Recognition of an actinomycete ThiamineS protein by an antibody Fv

The target was a ThiamineS protein from Actinomycetes: MASDPGENRSSATPVTVRFWAAARAAAGVTEAGVSAATVGEARAELVRRIPDLEPLLPLCSVLVDGVRADVDHPLTPGSVIEVLPPFAGG

The starting antibody Fv, with its heavy chain (HC) and light chain (LC) each numbered sequentially, was: VH: EVQLVESGPGLVQPSQSLSITCTVSGFSLSSYNVHWVRQSPGKGLEWLGVIIPGSFTTYNAAFISRLSITKDNSKSQVFFKMNSLQPNDTAVYYCDRMDEETEGFAYWGQGTLVTVSA VL: DVLMTQSPLSLPVSLGDQASISCRSSQTVFKSDGDTMLEWYLQKPGQSPKLLIYKASNRAYGVPDRFSGSGSGTDFTLKISRVEAEDLGVYYCFQQDPDTLTFGGGTKLEIK

A model of the two together, with the target as the first chain:
């Protein structure tokens, strides 16, 4: 549940986060379920749940249903977020 | 100018470990990934693994049980260690960097030949 | 794993001929934000491989326009419109996703 007094939102929308390469190793799983309204919220919840991701996620790009996305990108039910370390570096 | 230079032992005995140092210049290891690739008569070009900023690594599944890649950012060096070498590990070993725009291997070291005696 | 199969293994040509090299992937090549992550490299004798084509069809810096890449999905082609002596060597296709980076077995271009 979001507890920010300035926002009134539901986060009952489950999405799947798929981790690639070093992100998968840091996460310890191939996929994780997260309830979030935006990429940024999903990312914050992932870091809270899996602290080893914190130094890595800023290096990664994020795809939502195959399209590159920023932290404000909205999520819909059944969205798939892919977390990819950069090919060249970061 | 981006450069990568491999330095390895040349000859390794069977069952021993291989250590290769990649010394880089023209870029920072705190900002760029470094990959390792080898080339052998039997298997051609094979990607072995990568180390990224923060020292996170990903390895080719075929090598993960015996390969370790580390680095020292302050020395501009990446260290490749592979255990339990056999004659079919004889190859030229490269360290490589990708280009940000192309996302391809634009920068290759000259390679270092490692021979595992029979 | 992703397997990359090239044909032919050896391609003898005369100078000025067109050459065509095929690369087939065992599965659809990864797309990153719309870009197909498929590359071609040329390794001349005694040298390290050099990037020739990236993202299936883009020429790397300094690569002459007689080189062109095409294809999508699982089937890719490199064409050389007029082979020159400096084009001798082994051509490799290469695919990548964040987990799996695979070179093809190579095609040797020989001038006869």
């Amino acid at each position: 549940m979001a507890s920010d007094p300035g926002e009134n939102r539901s986060s009952a929308t489950p999405v799947t986060v798929r981790f690639w390469a070093a992100a998968r190793a840091a996460a310890g799983v191939t996929e994780a379920g997260v309830s979030a309204a935006t990429v940024g919220e999903a990312r914050a919840e992932l870091v809270r749940r899996i602290p080893d991701l914190e130094p890595l996620l800023p290096l990664c790009s994020v795809l939502v249903d195959g399209v590159r996305a920023d932290v404000d990108h909205p999520l819909t039910p059944g969205s798939v977020i892919e977390v990819l370390p950069p090919f060249a570096g970061g | 100018e981006v450069q990568l230079v491999e330095s390895g032992p040349g000859l390794v005995q069977p069952s021993q470990s291989l250590s290769i140092t990649c010394t880089v210049s023209g870029f920072s290891l705190s900002s760029y990934n470094v990959h390792w690739v080898r080339q052998s008569p039997g298997k051609g070009l094979e990607w072995l693994g990568v180390i990224i900023p923060g020292s996170f690594t990903t390895y080719n599944a075929a090598f993960i049980s015996r390969l370790s890649i580390t680095k020292d950012n302050s020395k501009s060096q990446v260290f490749f260690k592979m255990n339990s070498l056999q004659p079919n590990d004889t190859a030229v070993y490269y360290c490589d960097r990708m280009d940000e725009e192309t996302e391809g291997f634009a920068y290759w070291g000259q390679g270092t030949l490692v021979t595992v005696s029979a | 794993d992703v397997l990359m199969t090239q044909s032919p293994l050896s391609l003898p040509v005369s100078l000025g001929d067109q050459a065509s090299i095929s690369c087939r992937s065992s599965q659809t090549v990864f797309k990153s934000d719309g870009d197909t992550m498929l590359e071609w490299y040329l390794q001349k004798p005694g040298q390290s491989p050099k990037l020739l084509i990236y993202k299936a069809s883009n020429r790397a810096y300094g690569v002459p326009d007689r080189f062109s890449g095409s294809g999508s999905g699982t089937d890719f082609t490199l064409k050389i419109s007029r082979v020159e002596a400096e084009d001798l060597g082994v051509y490799y296709c290469f695919q990548q996703d964040p987990d799996t980076l695979t070179f093809g077995g190579g095609t040797k271009l020989e001038i006869k």

All structures and binding outcomes described here were predicted by computation, and none was measured in an assay.

Relative to the starting sequence, LC Gln96Glu made the antibody a poorer predicted binder. Both side chains lay against target Phe87, but the mutant lost contacts elsewhere: HC Glu103 with Phe87, LC Phe30 with target Leu84, and the hydrogen bond from LC Asp33 to the backbone of target Arg68. Glutamate resembles glutamine in shape, so the likely cost was a negative charge beside a nonpolar ring. Gln96 was retained.

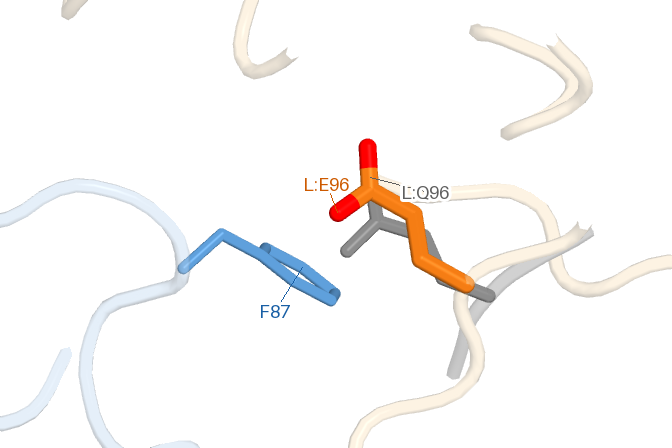
LC Gln96Glu beside target Phe87, with the old side chain in gray, the new one in orange and the target in blue. Dashes in these pictures mark polar contacts in a single prediction; only those that persist from model to model count as bonds in the text.

HC Glu100Asp, in CDR-H3, rendered the modelled antibody stickier toward the target. The mutation shortened the side chain by a methylene while keeping its charge. Either residue only grazed target Ala88, so the contacts did not explain the gain. This design became the parent sequence.

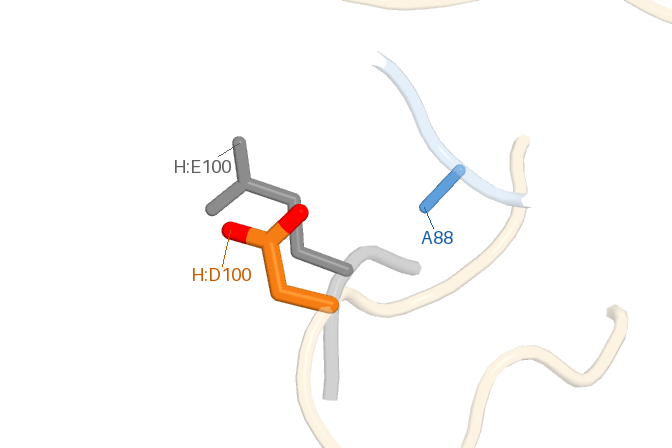
HC Glu100Asp near target Ala88.

The HC Thr58His design was predicted to be a far weaker binder than the parent sequence. In CDR-H2, threonine had rested against target Ala21 and hydrogen bonded to the backbone of Ala22; histidine kept only the Ala21 contact. Although a few contacts formed elsewhere, LC Phe30 and Asp97 parted from target Trp20, and LC Met37 from Phe87. The imidazole may have been too bulky for this site, shifting the whole interface. The mutation was dropped.

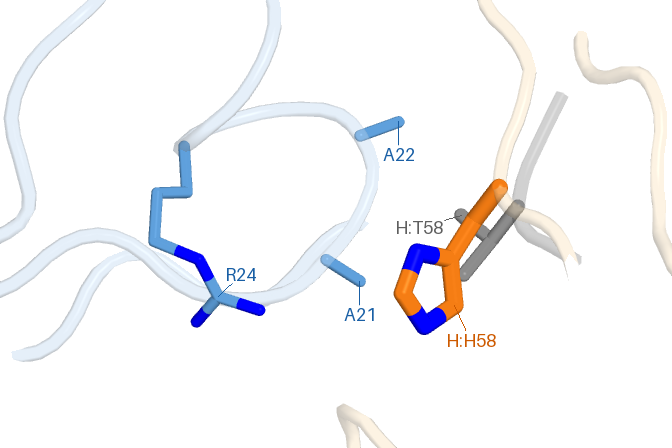
HC Thr58His with target Ala21, Ala22 and Arg24.

Modelling suggested that LC Phe30Val together with LC Asp99Trp greatly hindered recognition. The mutant could not be placed reliably on the target. In the parent sequence, Phe30 had nestled among target Trp20, Leu84 and Phe87, while Asp99 touched Ala21, hydrogen bonded to its backbone and formed a salt bridge with Arg24. Shrinking a hydrophobic anchor or replacing a charged one with a large ring could each have done harm, and this design did not separate them. Neither mutation was kept.

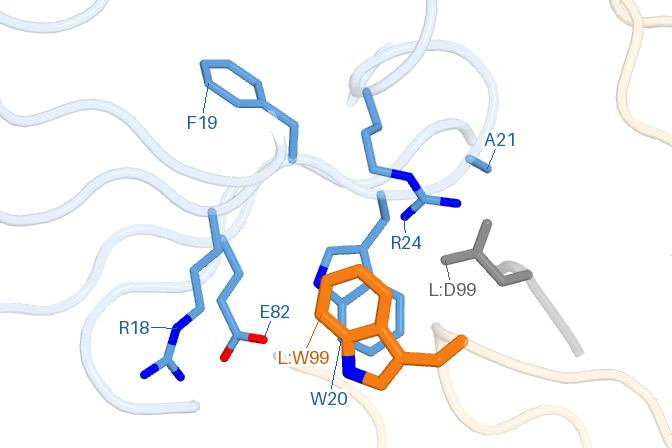
LC Asp99Trp, laid onto the pose of the parent sequence, near target Trp20, Ala21 and Arg24.

When HC Glu103Tyr was modelled, the complex was stabilized. This CDR-H3 position contacted target Phe87 before and after, and LC Ser32 now reached the same ring. An aromatic side chain was plausibly a better neighbor for phenylalanine than a carboxylate, at least in this background. Tyr103 joined Asp100 in the parent sequence.

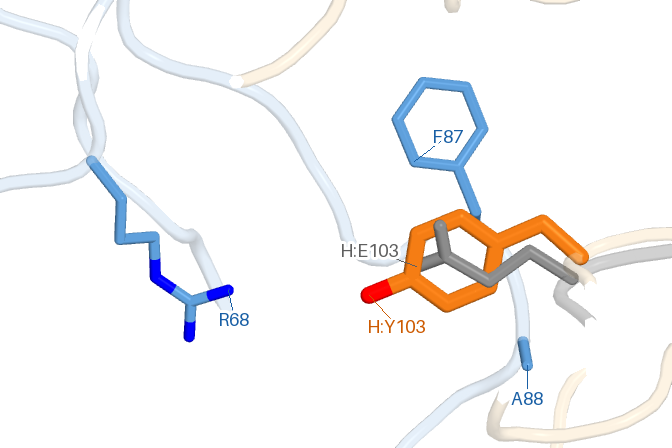
HC Glu103Tyr with target Arg68, Phe87 and Ala88.

For the HC Tyr32Ile design, predicted binding was worse. The CDR-H1 tyrosine had only brushed target Ala88 and Gly89, and isoleucine made similarly faint contact that extended to Gly90. Small changes elsewhere included the loss of a backbone hydrogen bond between LC Asp33 and target Gly66. The direct contacts offered little explanation, though a branched side chain may have supported the loop less well than a flat ring. Tyr32 stayed.

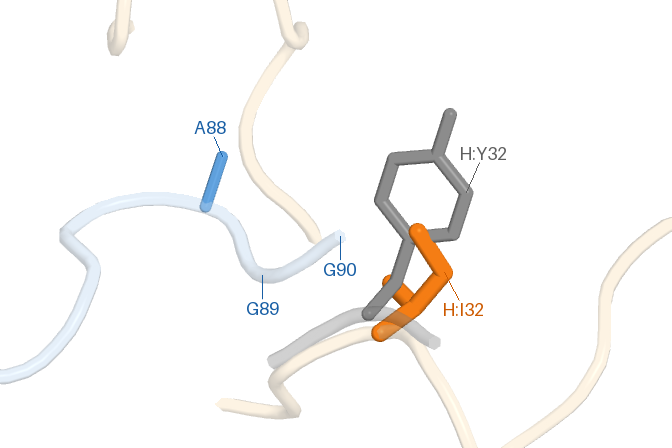
HC Tyr32Ile near target Ala88, Gly89 and Gly90.

Compared with the parent sequence, LC Asp99Val made the antibody a far poorer predicted binder, with no dependable arrangement of the complex. Valine has no polar side-chain group with which to pair with target Arg24 or hydrogen bond to the Ala21 backbone. Losing the CDR-L3 aspartate could thus have sufficed to spoil the earlier double mutant, leaving the effect of Phe30Val unresolved. Asp99 was retained.

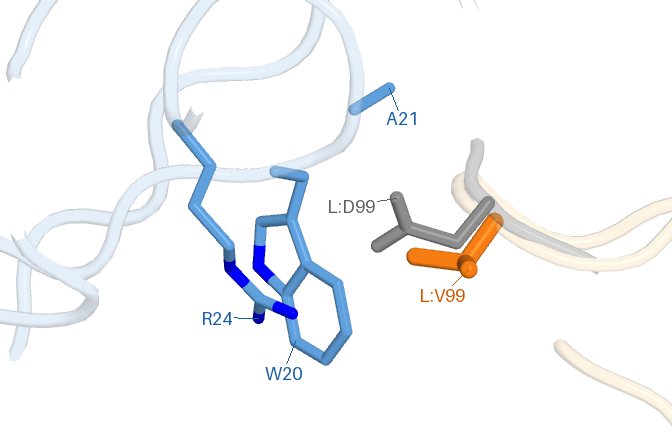
LC Asp99Val with target Trp20, Ala21 and Arg24.

HC Ser31Gly with HC Asp99Tyr rendered the antibody much less sticky in the prediction. Position 31 kept its main-chain hydrogen bond to target Gly90, and HC position 99 remained at the fringe of Ala88. HC Tyr103 gained contact with Ala88, while LC Ser32 left Phe87. These modest changes did not account for so large a loss. A more flexible CDR-H1 or a crowded CDR-H3 was conceivable, but neither mutation could be singled out, and both were discarded.

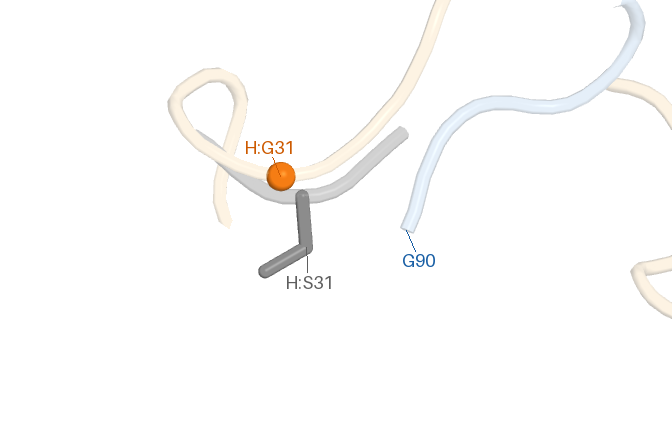
HC Ser31Gly beside target Gly90.

The HC Thr57Lys design was computed to be neither stronger nor weaker than the parent sequence. Both residues had only a glancing contact with target Ala22, so the long, charged lysine probably found room in solvent. The mutation was not carried forward.

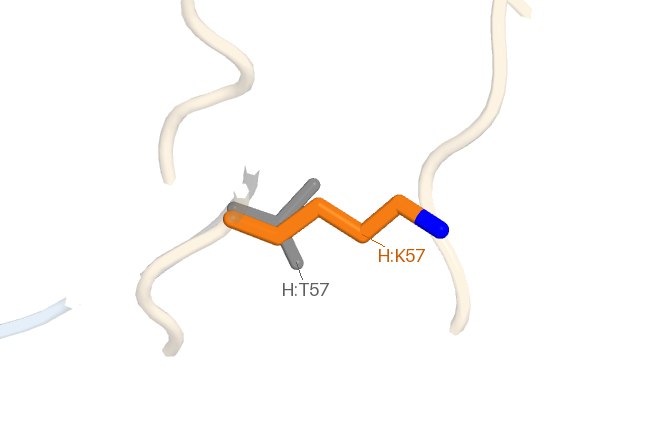
HC Thr57Lys, with no target residue close enough to be drawn.

The model suggested that LC Ser32Ile had little effect on recognition. Serine had touched target Phe87, whereas isoleucine lay against Leu63 and Arg68. LC Asp33 gained a salt bridge to Arg68, HC Tyr103 also reached that arginine, and HC Ile52 met target Pro86. A richer set of contacts therefore did not guarantee a better design, and the parent sequence was unchanged.

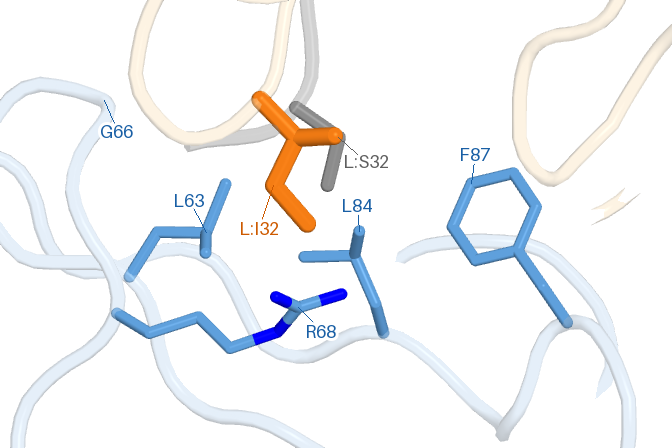
LC Ser32Ile with target Leu63, Gly66, Arg68, Leu84 and Phe87.

When HC Met98Val was modelled, the complex was strongly destabilized. Both residues contacted target Ala88; elsewhere, HC Tyr103 gained contact with Ala88 and the backbone bond from LC Asp33 to target Gly66 disappeared. The contacts alone did not explain the size of the effect. Long, flexible methionine may have filled a space at the base of CDR-H3 that short, branched valine could not. Met98 was kept.

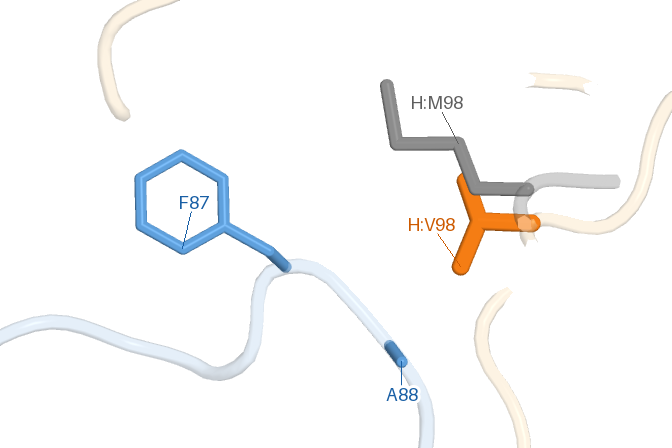
HC Met98Val with target Phe87 and Ala88.

For the design combining HC Phe56Tyr and LC Ser32Asn, the interface was predicted to bind better. Tyr56 held on to target Leu56 and Leu59 but gave up Pro55, while Asn32 contacted Phe87 as serine had. HC Tyr103 extended to Ala88. The Asp33 bond to Gly66 was again lost, suggesting that it was dispensable. Both mutations added polar atoms without abandoning the nonpolar contacts, but neither could be credited alone. Both entered the parent sequence.

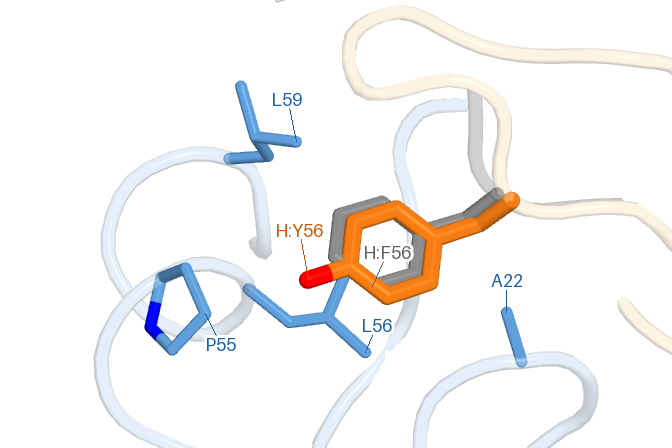
HC Phe56Tyr with target Ala22, Pro55, Leu56 and Leu59.

Relative to this parent sequence, the reversion HC Tyr56Phe with LC Asp99Asn made a poorer predicted binder. Phe56 recovered target Pro55, and HC Thr58 regained its hydrogen bond to Ala22. Asn99 preserved the contact and hydrogen bond with Ala21 but could not form the salt bridge to Arg24, and neighboring LC Pro98 lost Leu84. The missing charge was a plausible cause, although the reversion may have contributed. The pair was rejected.

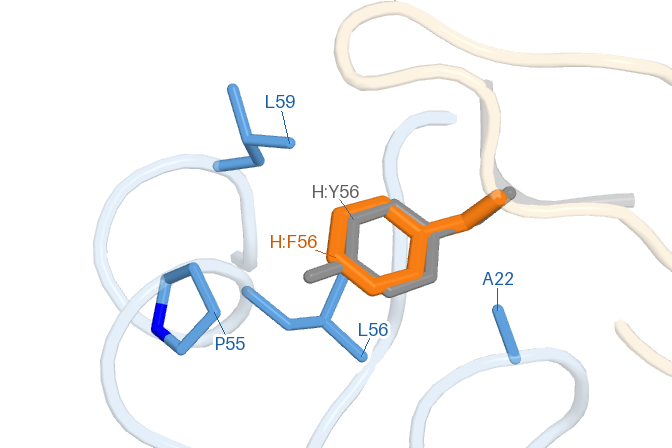
HC Tyr56Phe with target Ala22, Pro55, Leu56 and Leu59.

LC Asp33Asn with LC Asp99Gln rendered the modelled antibody less sticky. Asn33 reproduced the contact with target Arg68 and the bond to its backbone. Gln99 still bonded to the Ala21 backbone and leaned on Trp20 and Arg24, but an ordinary hydrogen bond to Arg24 replaced the salt bridge. LC Phe30 and Asp97 both lost Trp20. The result again suggested a preference for negative charge opposite Arg24, though the charge near Arg68 had been removed as well. Both aspartates stayed.

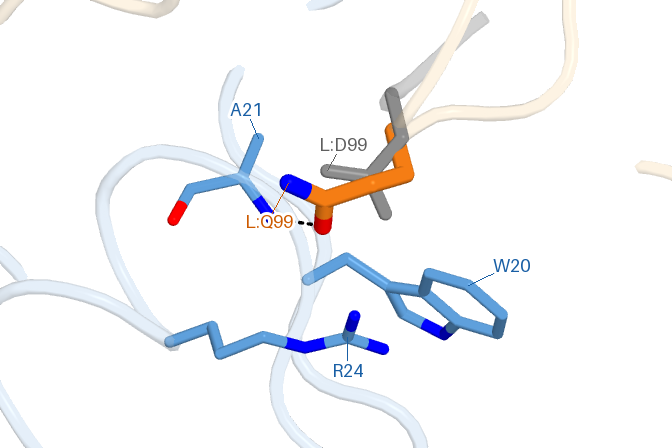
LC Asp99Gln with target Trp20, Ala21 and Arg24.

The HC Asn33Trp design was by far the weaker predicted binder against the parent sequence, and its position on the target was uncertain. The CDR-H1 asparagine had hydrogen bonded to the backbone of target Pro86 and Phe87, while also touching Ala88 and pairing with it through the main chain. A small amide suits exposed peptide groups; an indole probably could neither reproduce these bonds nor fit the space. Asn33 was retained.

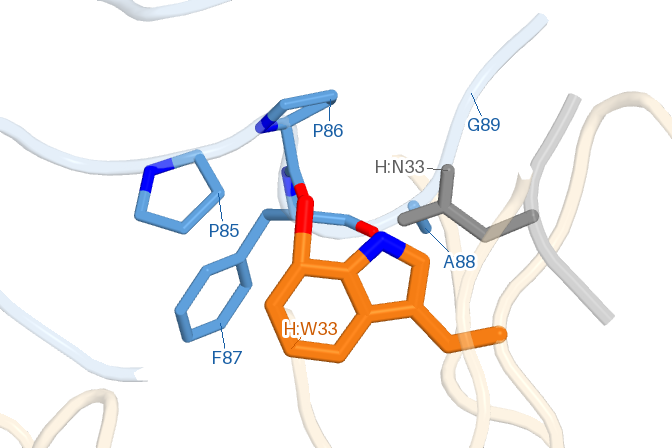
HC Asn33Trp with target Pro85, Pro86, Phe87, Ala88 and Gly89.

The model suggested that the reversion HC Tyr103Glu scarcely affected recognition. Glutamate kept target Phe87 and lost Ala88, while HC Met98 regained contact with Phe87. The earlier advantage of tyrosine was therefore not reproduced, perhaps because it depended on the residues at HC 56 and LC 32, which had since changed. Tyr103 remained in the parent sequence.

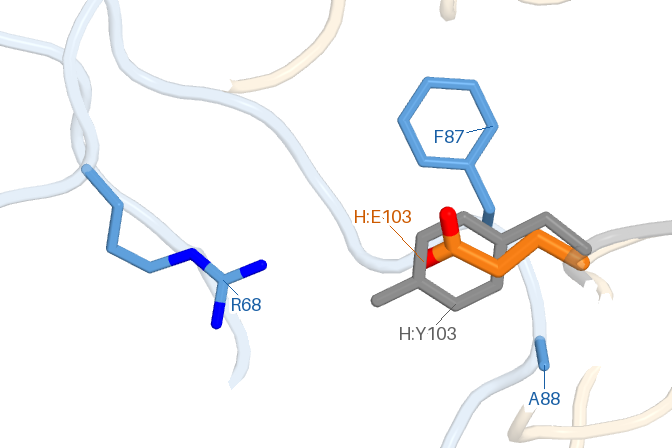
HC Tyr103Glu with target Arg68, Phe87 and Ala88.

When HC Tyr32Phe was modelled, the stability of the complex was essentially unaffected. Phenylalanine settled against target Gly89 and Gly90, where tyrosine had merely skimmed Ala88 and Gly89. Taken with the isoleucine result, this suggested that the ring mattered and the hydroxyl did not. The mutation was not adopted.

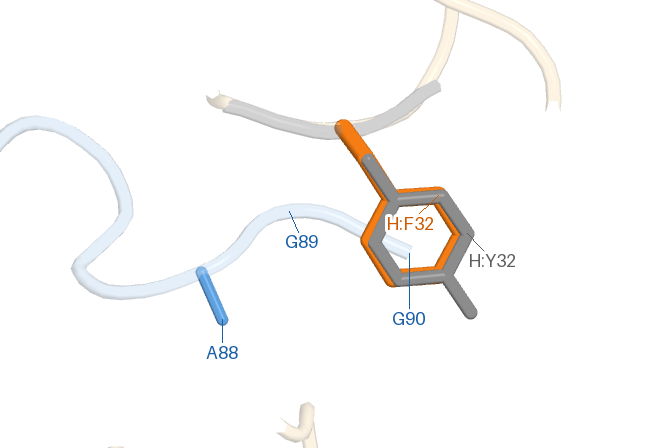
HC Tyr32Phe with target Ala88, Gly89 and Gly90.

The best design carried HC Phe56Tyr, HC Glu100Asp, HC Glu103Tyr and LC Ser32Asn. It had a confidently modelled interface and far better predicted binding than the starting antibody, and its sequence was: VH: EVQLVESGPGLVQPSQSLSITCTVSGFSLSSYNVHWVRQSPGKGLEWLGVIIPGSYTTYNAAFISRLSITKDNSKSQVFFKMNSLQPNDTAVYYCDRMDDETYGFAYWGQGTLVTVSA VL: DVLMTQSPLSLPVSLGDQASISCRSSQTVFKNDGDTMLEWYLQKPGQSPKLLIYKASNRAYGVPDRFSGSGSGTDFTLKISRVEAEDLGVYYCFQQDPDTLTFGGGTKLEIK

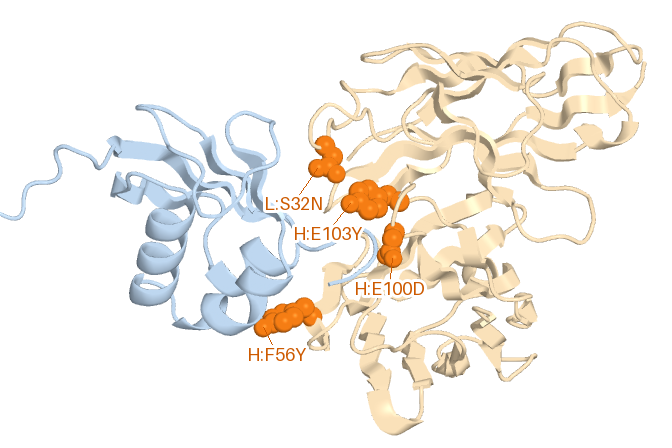
The whole final complex, with the target in pale blue, the antibody in pale orange and the side chains that differ from the start as orange spheres.

The predictions favored an antibody that gripped the target's C-terminal loop, from Pro86 to Gly90, with a small amide at HC 33 for the backbone, methionine at HC 98 against Ala88, and an aromatic ring at HC 32. The hydrophobic patch of target Trp20, Leu84 and Phe87 was covered by LC Phe30 and Pro98, and neutral glutamine was preferred to glutamate at LC 96. Target Arg24 and Ala21 were best met by aspartate at LC 99, with a compact threonine nearby at HC 58. An aromatic residue at HC 56 covered target Leu56 and Leu59, and LC Asp33 held the Arg68 backbone.

The predictions also favored aspartate at HC 100 and the pairing of HC Tyr56 with LC Asn32, while tyrosine at HC 103 helped in only one of two backgrounds. HC 57 and LC 32 tolerated change. The changes to avoid were added bulk at HC 33 or HC 58, branched replacements for HC Tyr32 or Met98, and loss of the carboxylate at LC 99, since every design lacking it was predicted to bind worse.